Engineer: The surface this nanobody covers is a patch of loops, with parts of strands and a helix, on a PPC domain-containing protein from Bacteria division WOR-3.

The target is: MRFIKLGPFYQLRLDRGEDIPLIITDFVKRQKIRSGIITGLGAACDVVLGYFDLKRRKYRKRRFPDEYEIASLTGNITWQGRKPFCHLHVVIANSRLTTHGGHFFSGRVSAACEVAILPGQKSIGRVEETATGLKLLDIPVKS

The starting nanobody, numbered sequentially rather than by an antibody scheme, is: EVQLVESGGGLVQAGGSLRLSCVASGIIVEDRTLAWYRQPPGNERDWVATISPKYIFYADSVKGRFTVSRDNAKNTLYLQMNSLEPEDTATYYCWDSENDIWGQGTLVTVSS

Backbone model:
Amino acid sequence: MRFIKLGPFYQLRLDRGEDIPLIITDFVKRQKIRSGIITGLGAACDVVLGYFDLKRRKYRKRRFPDEYEIASLTGNITWQGRKPFCHLHVVIANSRLTTHGGHFFSGRVSAACEVAILPGQKSIGRVEETATGLKLLDIPVKS
Amino acid sequence: EVQLVESGGGLVQAGGSLRLSCVASGIIVEDRTLAWYRQPPGNERDWVATISPKYIFYADSVKGRFTVSRDNAKNTLYLQMNSLEPEDTATYYCWDSENDIWGQGTLVTVSS
Repeated sequence: MRFIKLGPFYQLRLDRGEDIPLIITDFVKRQKIRSGIITGLGAACDVVLGYFDLKRRKYRKRRFPDEYEIASLTGNITWQGRKPFCHLHVVIANSRLTTHGGHFFSGRVSAACEVAILPGQKSIGRVEETATGLKLLDIPVKS
Repeated sequence: EVQLVESGGGLVQAGGSLRLSCVASGIIVEDRTLAWYRQPPGNERDWVATISPKYIFYADSVKGRFTVSRDNAKNTLYLQMNSLEPEDTATYYCWDSENDIWGQGTLVTVSS
């Protein structure tokens, strides 16, 4: 992976074969980005998407081994102690432009992947909601 | 529970070879995308190689010297390392990307 800072944001170009969620998370950790917005596009293979099943309190995962367009990659950055968490969702499209979307667990850069990261100025964490087990953004009710 | 156990690390002279093993349980290696990573002493982890049902990828630094493979009958991932250099000295990990599960690592030391 290579990157450049373009004023307020980072522009990343990921290399073929890199795992997209992992390389983004490693970059965020190395640059100590405590909050921010993630957006990206490109192409991936070996994609794993998830849908959160509220009744079962867990993700239902599906594997997409073939090559897909990354039509949309979005997410945000939080920290729990010393560990960053990049919450990512993706929309992928096949050769017929049929789409699938969900929580982005893993995927390899197949041809190209370009990611922009807009850092925030303050740290933000997450708290677990007991009813669902979801890790929700830790935003105060009133400041 | 998914578990990954690496073995085969050790001390080897420059120019030598080693084969690392990663025995998996709780997943079927044939169906998964698995990767080798390494962490040189005092440095960040580096990607080495990835194998999936349809694709194999190598980092540029190891192309032509390292080969990743699997033995589906033994549910085991391998990393064959040839023409080893002192810069290959690291703790080597296997990784299941779907579950974000790492093995404990196996140390490789390459002496000059």

Analyst: Every structure and outcome here comes from a prediction model, so real binding may differ. The nanobody's CDR loops meet a largely charged region that includes target D46, R63, D66 and R108, while its framework rests against target L22 and R30.

Engineer: With that as the parent sequence, what do the binder mutations D31K, R32S and S97A do?

Analyst: D31 grazes target R63, R32 lies against that same arginine, and S97 hydrogen-bonds to target R108. The design is predicted to bind better and becomes the parent sequence. K31 still grazes R63, S32 has no steady partner, and A97 brushes target D19, S106 and R108. Binder W47 also gains contact with target E18. Removing repulsion between the arginines plausibly helps, though no mutation is isolated.

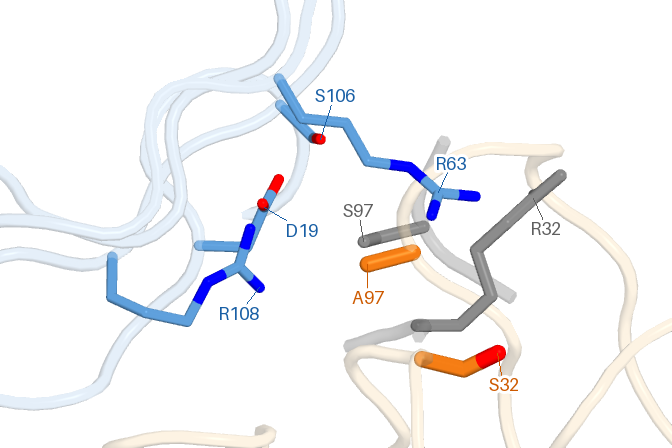
S97A and R32S near target D19, R63, S106 and R108, with old side chains gray, new ones orange and target residues blue. Here and below, any dashes link polar atoms that lie close in one sampled model; only those that persist from model to model count as bonds in the text.

Engineer: What about S52G, K54G and F57S in CDR2?

Analyst: S52 hydrogen-bonds to target D46, K54 forms a salt bridge with target D66, and F57 rests on target R16, G17, C45 and R108. The combination is predicted to be very damaging. The binder has no reliable placement, so I can only infer that smaller side chains give up these contacts and that the glycines loosen the loop.

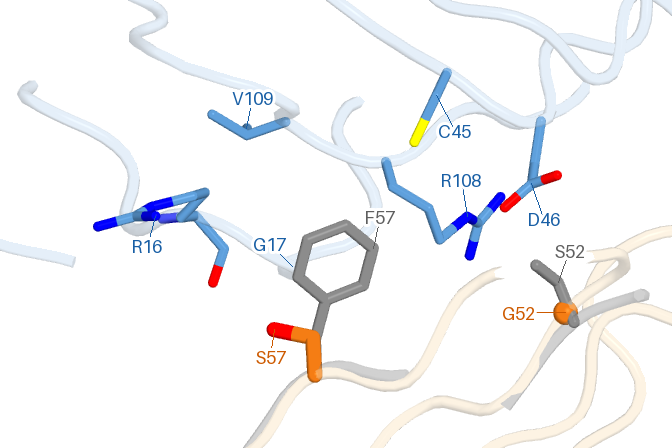
F57S and S52G laid onto the parent's pose, near target R16, C45, D46 and R108.

Engineer: And F57L with A97G and E98L?

Analyst: F57 covers the patch around target G17, and A97 skims target R108. In CDR3, E98 lies against target V48, makes a backbone hydrogen bond with K61 and pairs with R63. This is a far poorer predicted binder, with no dependable pose. Leucine offers neither a flat ring nor a negative charge, and either loss could matter.

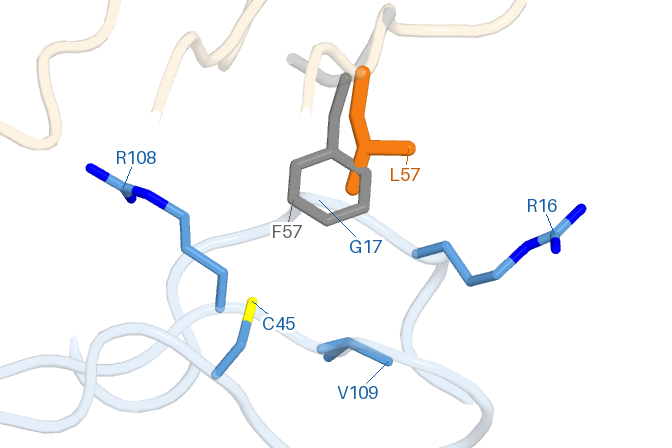
F57L beside target R16, G17, C45 and R108.

Engineer: How do K31D and K54V fare?

Analyst: K31 only brushes target R63, while K54 pairs with target D66. The modelled interaction gets much weaker, and the new contacts are uncertain. Since aspartate is the starting residue at 31, I suspect the lost salt bridge at 54, though the effects aren't separated.

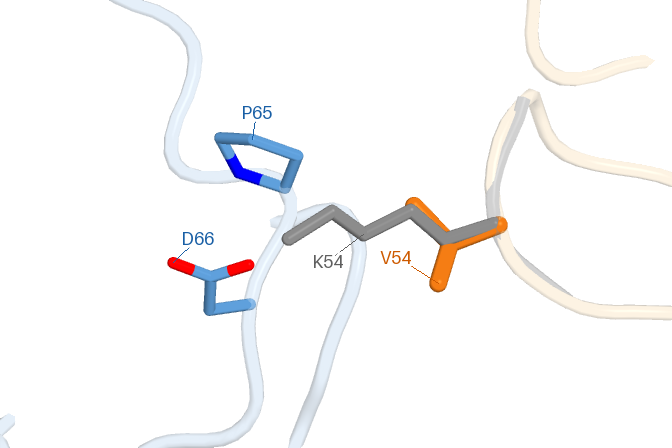
K54V overlaid on the parent's pose, beside target P65 and D66.

Engineer: What happens with A97S and E98D?

Analyst: A97 lightly touches target D19, S106 and R108, and E98 reaches target V48, K61 and R63. The design is predicted to bind much worse. Without a trustworthy pose, contacts can't explain that. Aspartate keeps the charge but is one carbon shorter, so reach may matter.

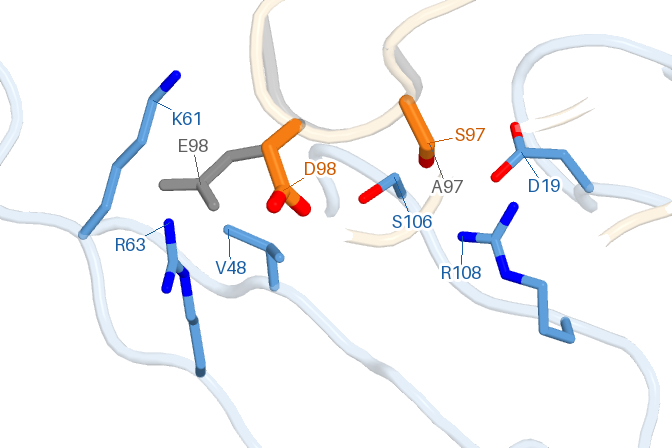
E98D and A97S placed on the parent's pose, near target V48, K61, R63 and R108.

Engineer: Suppose the mutations are S52V and F57D.

Analyst: The serine bonds to target D46, and the ring sits against target R16, G17, C45 and R108. Predicted binding is far worse, with no settled arrangement. Valine lacks the hydroxyl, and aspartate is costly to bury where a ring sits, so both may contribute.

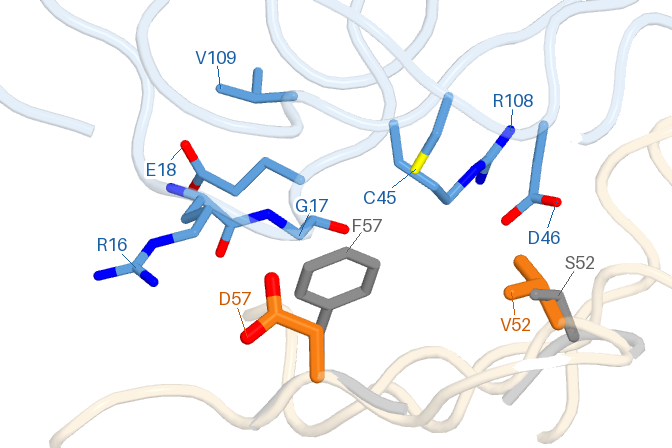
F57D and S52V superposed on the parent's pose, near target G17, E18, D46 and R108.

Engineer: What of T33I, Y55F and F57G?

Analyst: T33 touches target R108, Y55 lies on target C45 and D46, and F57 shares C45 and R108 with them. Together the mutations are predicted to be highly damaging, leaving the placement unresolved. Deleting the whole side chain at 57 is the most drastic change and my main suspect.

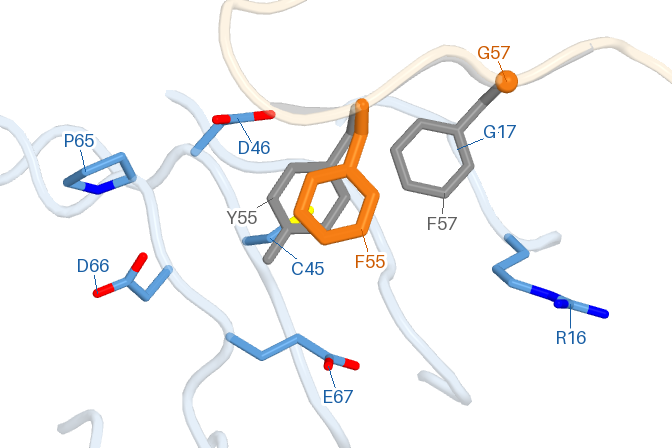
Y55F and F57G mapped onto the parent's pose, near target R16, G17, C45 and D46.

Engineer: How about T33N, A97Y and E98L?

Analyst: T33 and, faintly, A97 touch target R108, while E98 forms its salt bridge with target R63. The result is a much poorer predicted binder. N33 still meets R108, and Y97 presses against target D19, S106 and R108. L98 lies on target V48 and K61 and keeps the backbone hydrogen bond, but the salt bridge is gone. Added packing apparently doesn't replace that charge pair, although N33 or Y97 may carry its own cost.

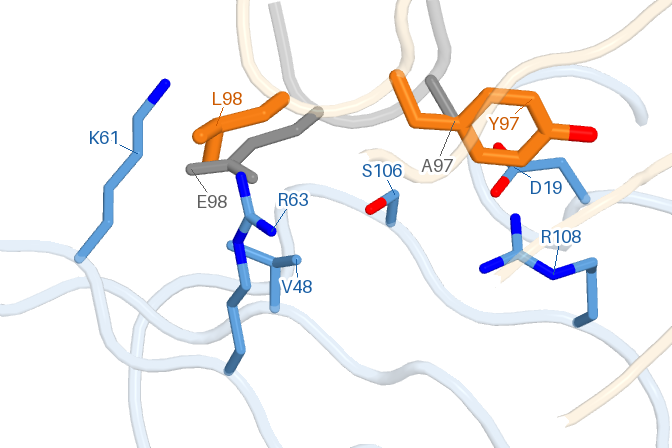
E98L and A97Y among target D19, V48, K61, R63 and R108.

Engineer: And K54F, F57R and E98I together?

Analyst: K54 and E98 pair with target D66 and R63, respectively, and F57 contacts target R16 and R108. The modelled interaction becomes far weaker, with no credible pose. Hydrophobic replacements can't form salt bridges, and the target arginines would probably repel an arginine at 57.

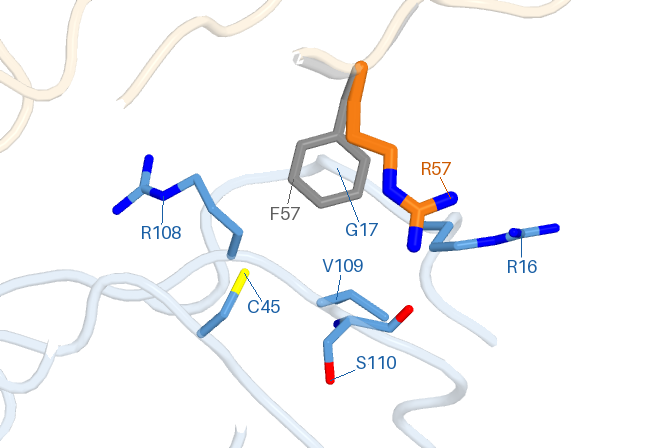
F57R set onto the parent's pose, beside target R16, C45 and R108.

Engineer: What do Y55R, A97S and D100S give?

Analyst: Y55 rests on target C45 and D46, A97 skims target S106 and R108, and D100 has no steady contact. This set is predicted to be advantageous and enters the parent sequence. R55 stays against C45, forms a salt bridge with D46 and hydrogen-bonds to the backbone of target P65. S97 hydrogen-bonds to S106 and R108, while binder K54 and E98 settle against target P65 and K61, respectively. A long, positive side chain seems well suited to these acidic loops, but the credit may be shared.

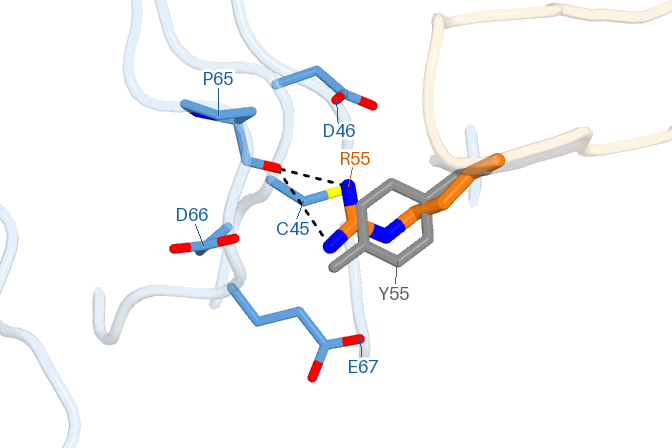
Y55R beside target C45, D46, P65, D66 and E67.

Engineer: From that parent sequence, what about S52A, F57W and W95F?

Analyst: S52 bonds to target D46, F57 covers the patch around target G17, and W95 lies on target D19 and L22. The design is predicted to bind far worse and can't be placed reliably. Both rings remain aromatic, so their size may matter, or the missing hydroxyl may be responsible.

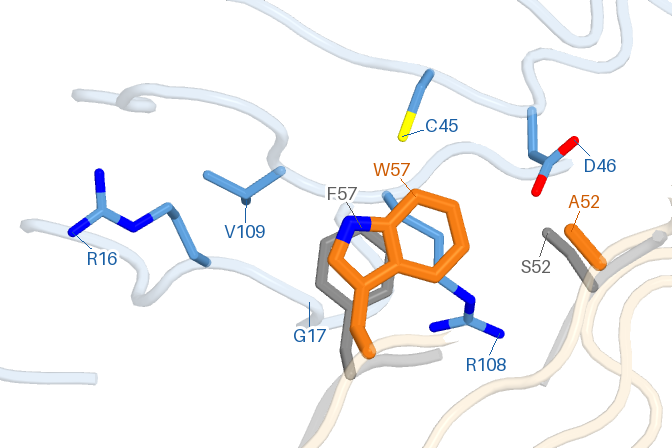
F57W and S52A near target R16, G17, D46 and R108.

Engineer: What if F57L comes with S97M?

Analyst: Both old residues meet target R108, F57 by packing and S97 by a hydrogen bond, and S97 also bonds to target S106. This pair makes a much poorer predicted binder, of uncertain pose. Leucine may fit less well than the ring, and methionine may crowd its neighbors.

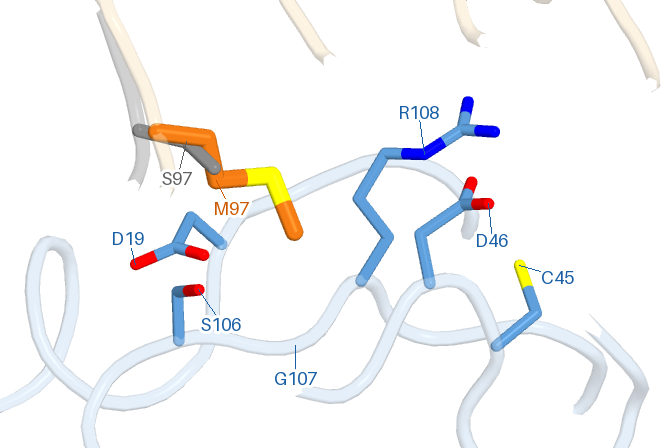
S97M near target D19, S106, G107 and R108.

Engineer: How does the parent sequence respond to T50H, R55N and N99L?

Analyst: T50 grazes target G17 and R108, R55 engages target C45, D46 and P65, and N99 brushes target K61. The modelled interaction weakens sharply, and no clear pose emerges. Asparagine lacks arginine's charge and reach, while histidine may be too bulky at 50.

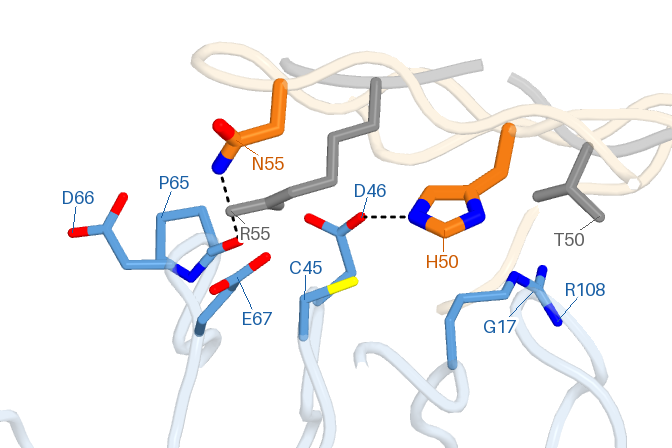
R55N and T50H near target G17, D46, P65 and R108.

Engineer: And to T33V with S97A?

Analyst: T33 lies against target R108, and S97 hydrogen-bonds to target S106 and R108. This is a better predicted binder, so both mutations join the parent sequence. V33 contacts target D46 as well as R108, while A97 gives up the hydrogen bonds for a light touch. Swapping threonine's hydroxyl for a methyl may improve packing, and the serine's bonds appear dispensable.

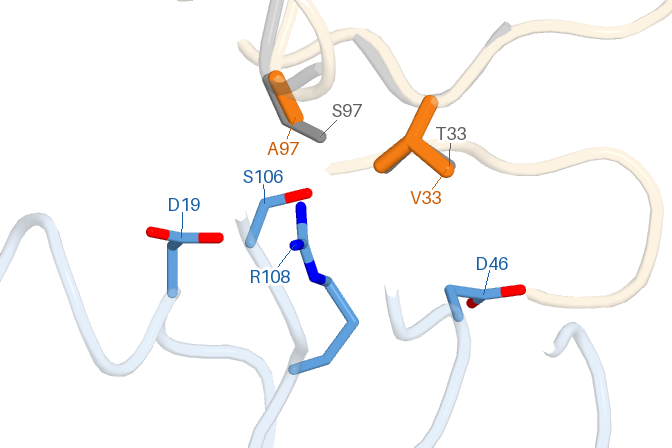
S97A and T33V beside target D19, D46, S106 and R108.

Engineer: What comes of E30R, K31N and V33I in CDR1?

Analyst: Binder E30 has no steady partner, K31 now makes a backbone hydrogen bond with target R63, and V33 touches target D46 and R108. The mutations are predicted to be tolerated, with about the same binding, so the parent sequence stays. The new arginine finds no lasting contact, and N31 and I33 keep the old ones. A backbone bond presumably depends little on the side chain.

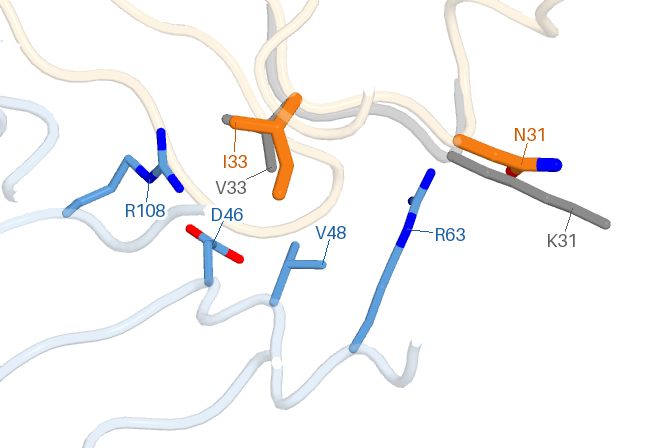
V33I and K31N near target D46, V48, R63 and R108.

Engineer: What about R55Y and E98D?

Analyst: R55 engages target C45, D46 and P65, and E98 spans target V48, K61 and R63. The design is predicted to bind worse. Y55 lies on target C45, D46 and E67 without the salt bridge or hydrogen bond. D98 still pairs with R63 but loses V48 and K61. Binder K31 also loses its bond to R63, and binder K54 its contact with P65. Charge at 55 and length at 98 probably both count.

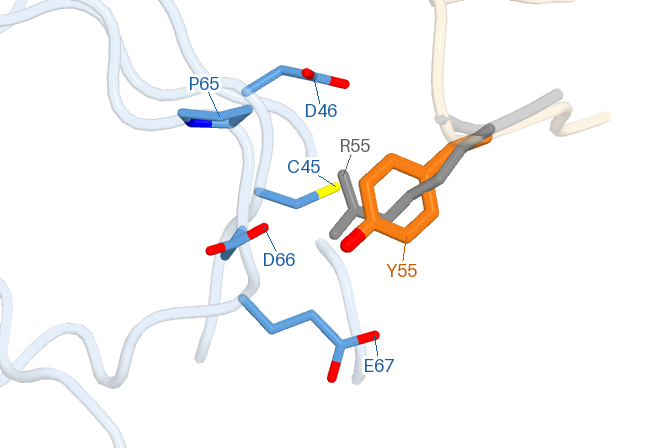
R55Y beside target C45, D46, P65 and E67.

Engineer: Which design is best overall?

Analyst: The one carrying D31K, R32S, T33V, Y55R, S97A and D100S, which is predicted to bind far better than the start: EVQLVESGGGLVQAGGSLRLSCVASGIIVEKSVLAWYRQPPGNERDWVATISPKRIFYADSVKGRFTVSRDNAKNTLYLQMNSLEPEDTATYYCWDAENSIWGQGTLVTVSS

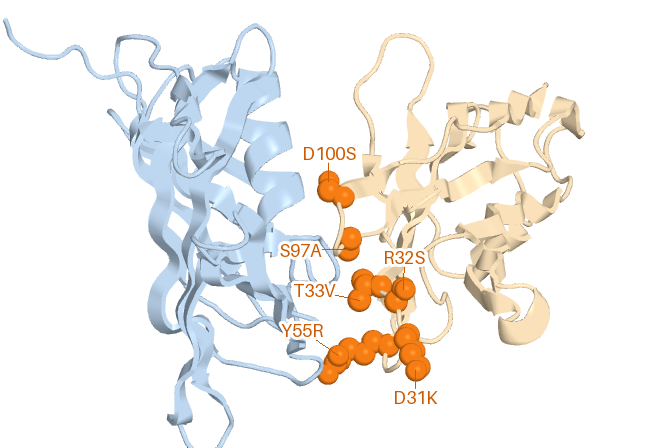
The whole final complex, with the target pale blue, the binder pale orange and side chains that differ from the start as orange spheres.

Engineer: So what does this target want from a binder?

Analyst: The predictions favor matching its local charges: binder K54 and R55 against target D66 and D46, and binder E98 against target R63, with the length to touch V48 and K61 too. They also favor binder S52's hydroxyl beside D46 and binder F57's ring over target R16, G17, C45 and R108. Binder Y37, W95 and W102 supply aromatic packing around target L22. Valine or isoleucine suits position 33, and a small alanine or serine suits 97.

They argue against an arginine at 32 beside target R63, against bulk at 97, and against replacing binder S52, K54, F57 or E98. Every design that changes one of those four is a poorer predicted binder, but the mutations come in groups, so each position's share remains an inference.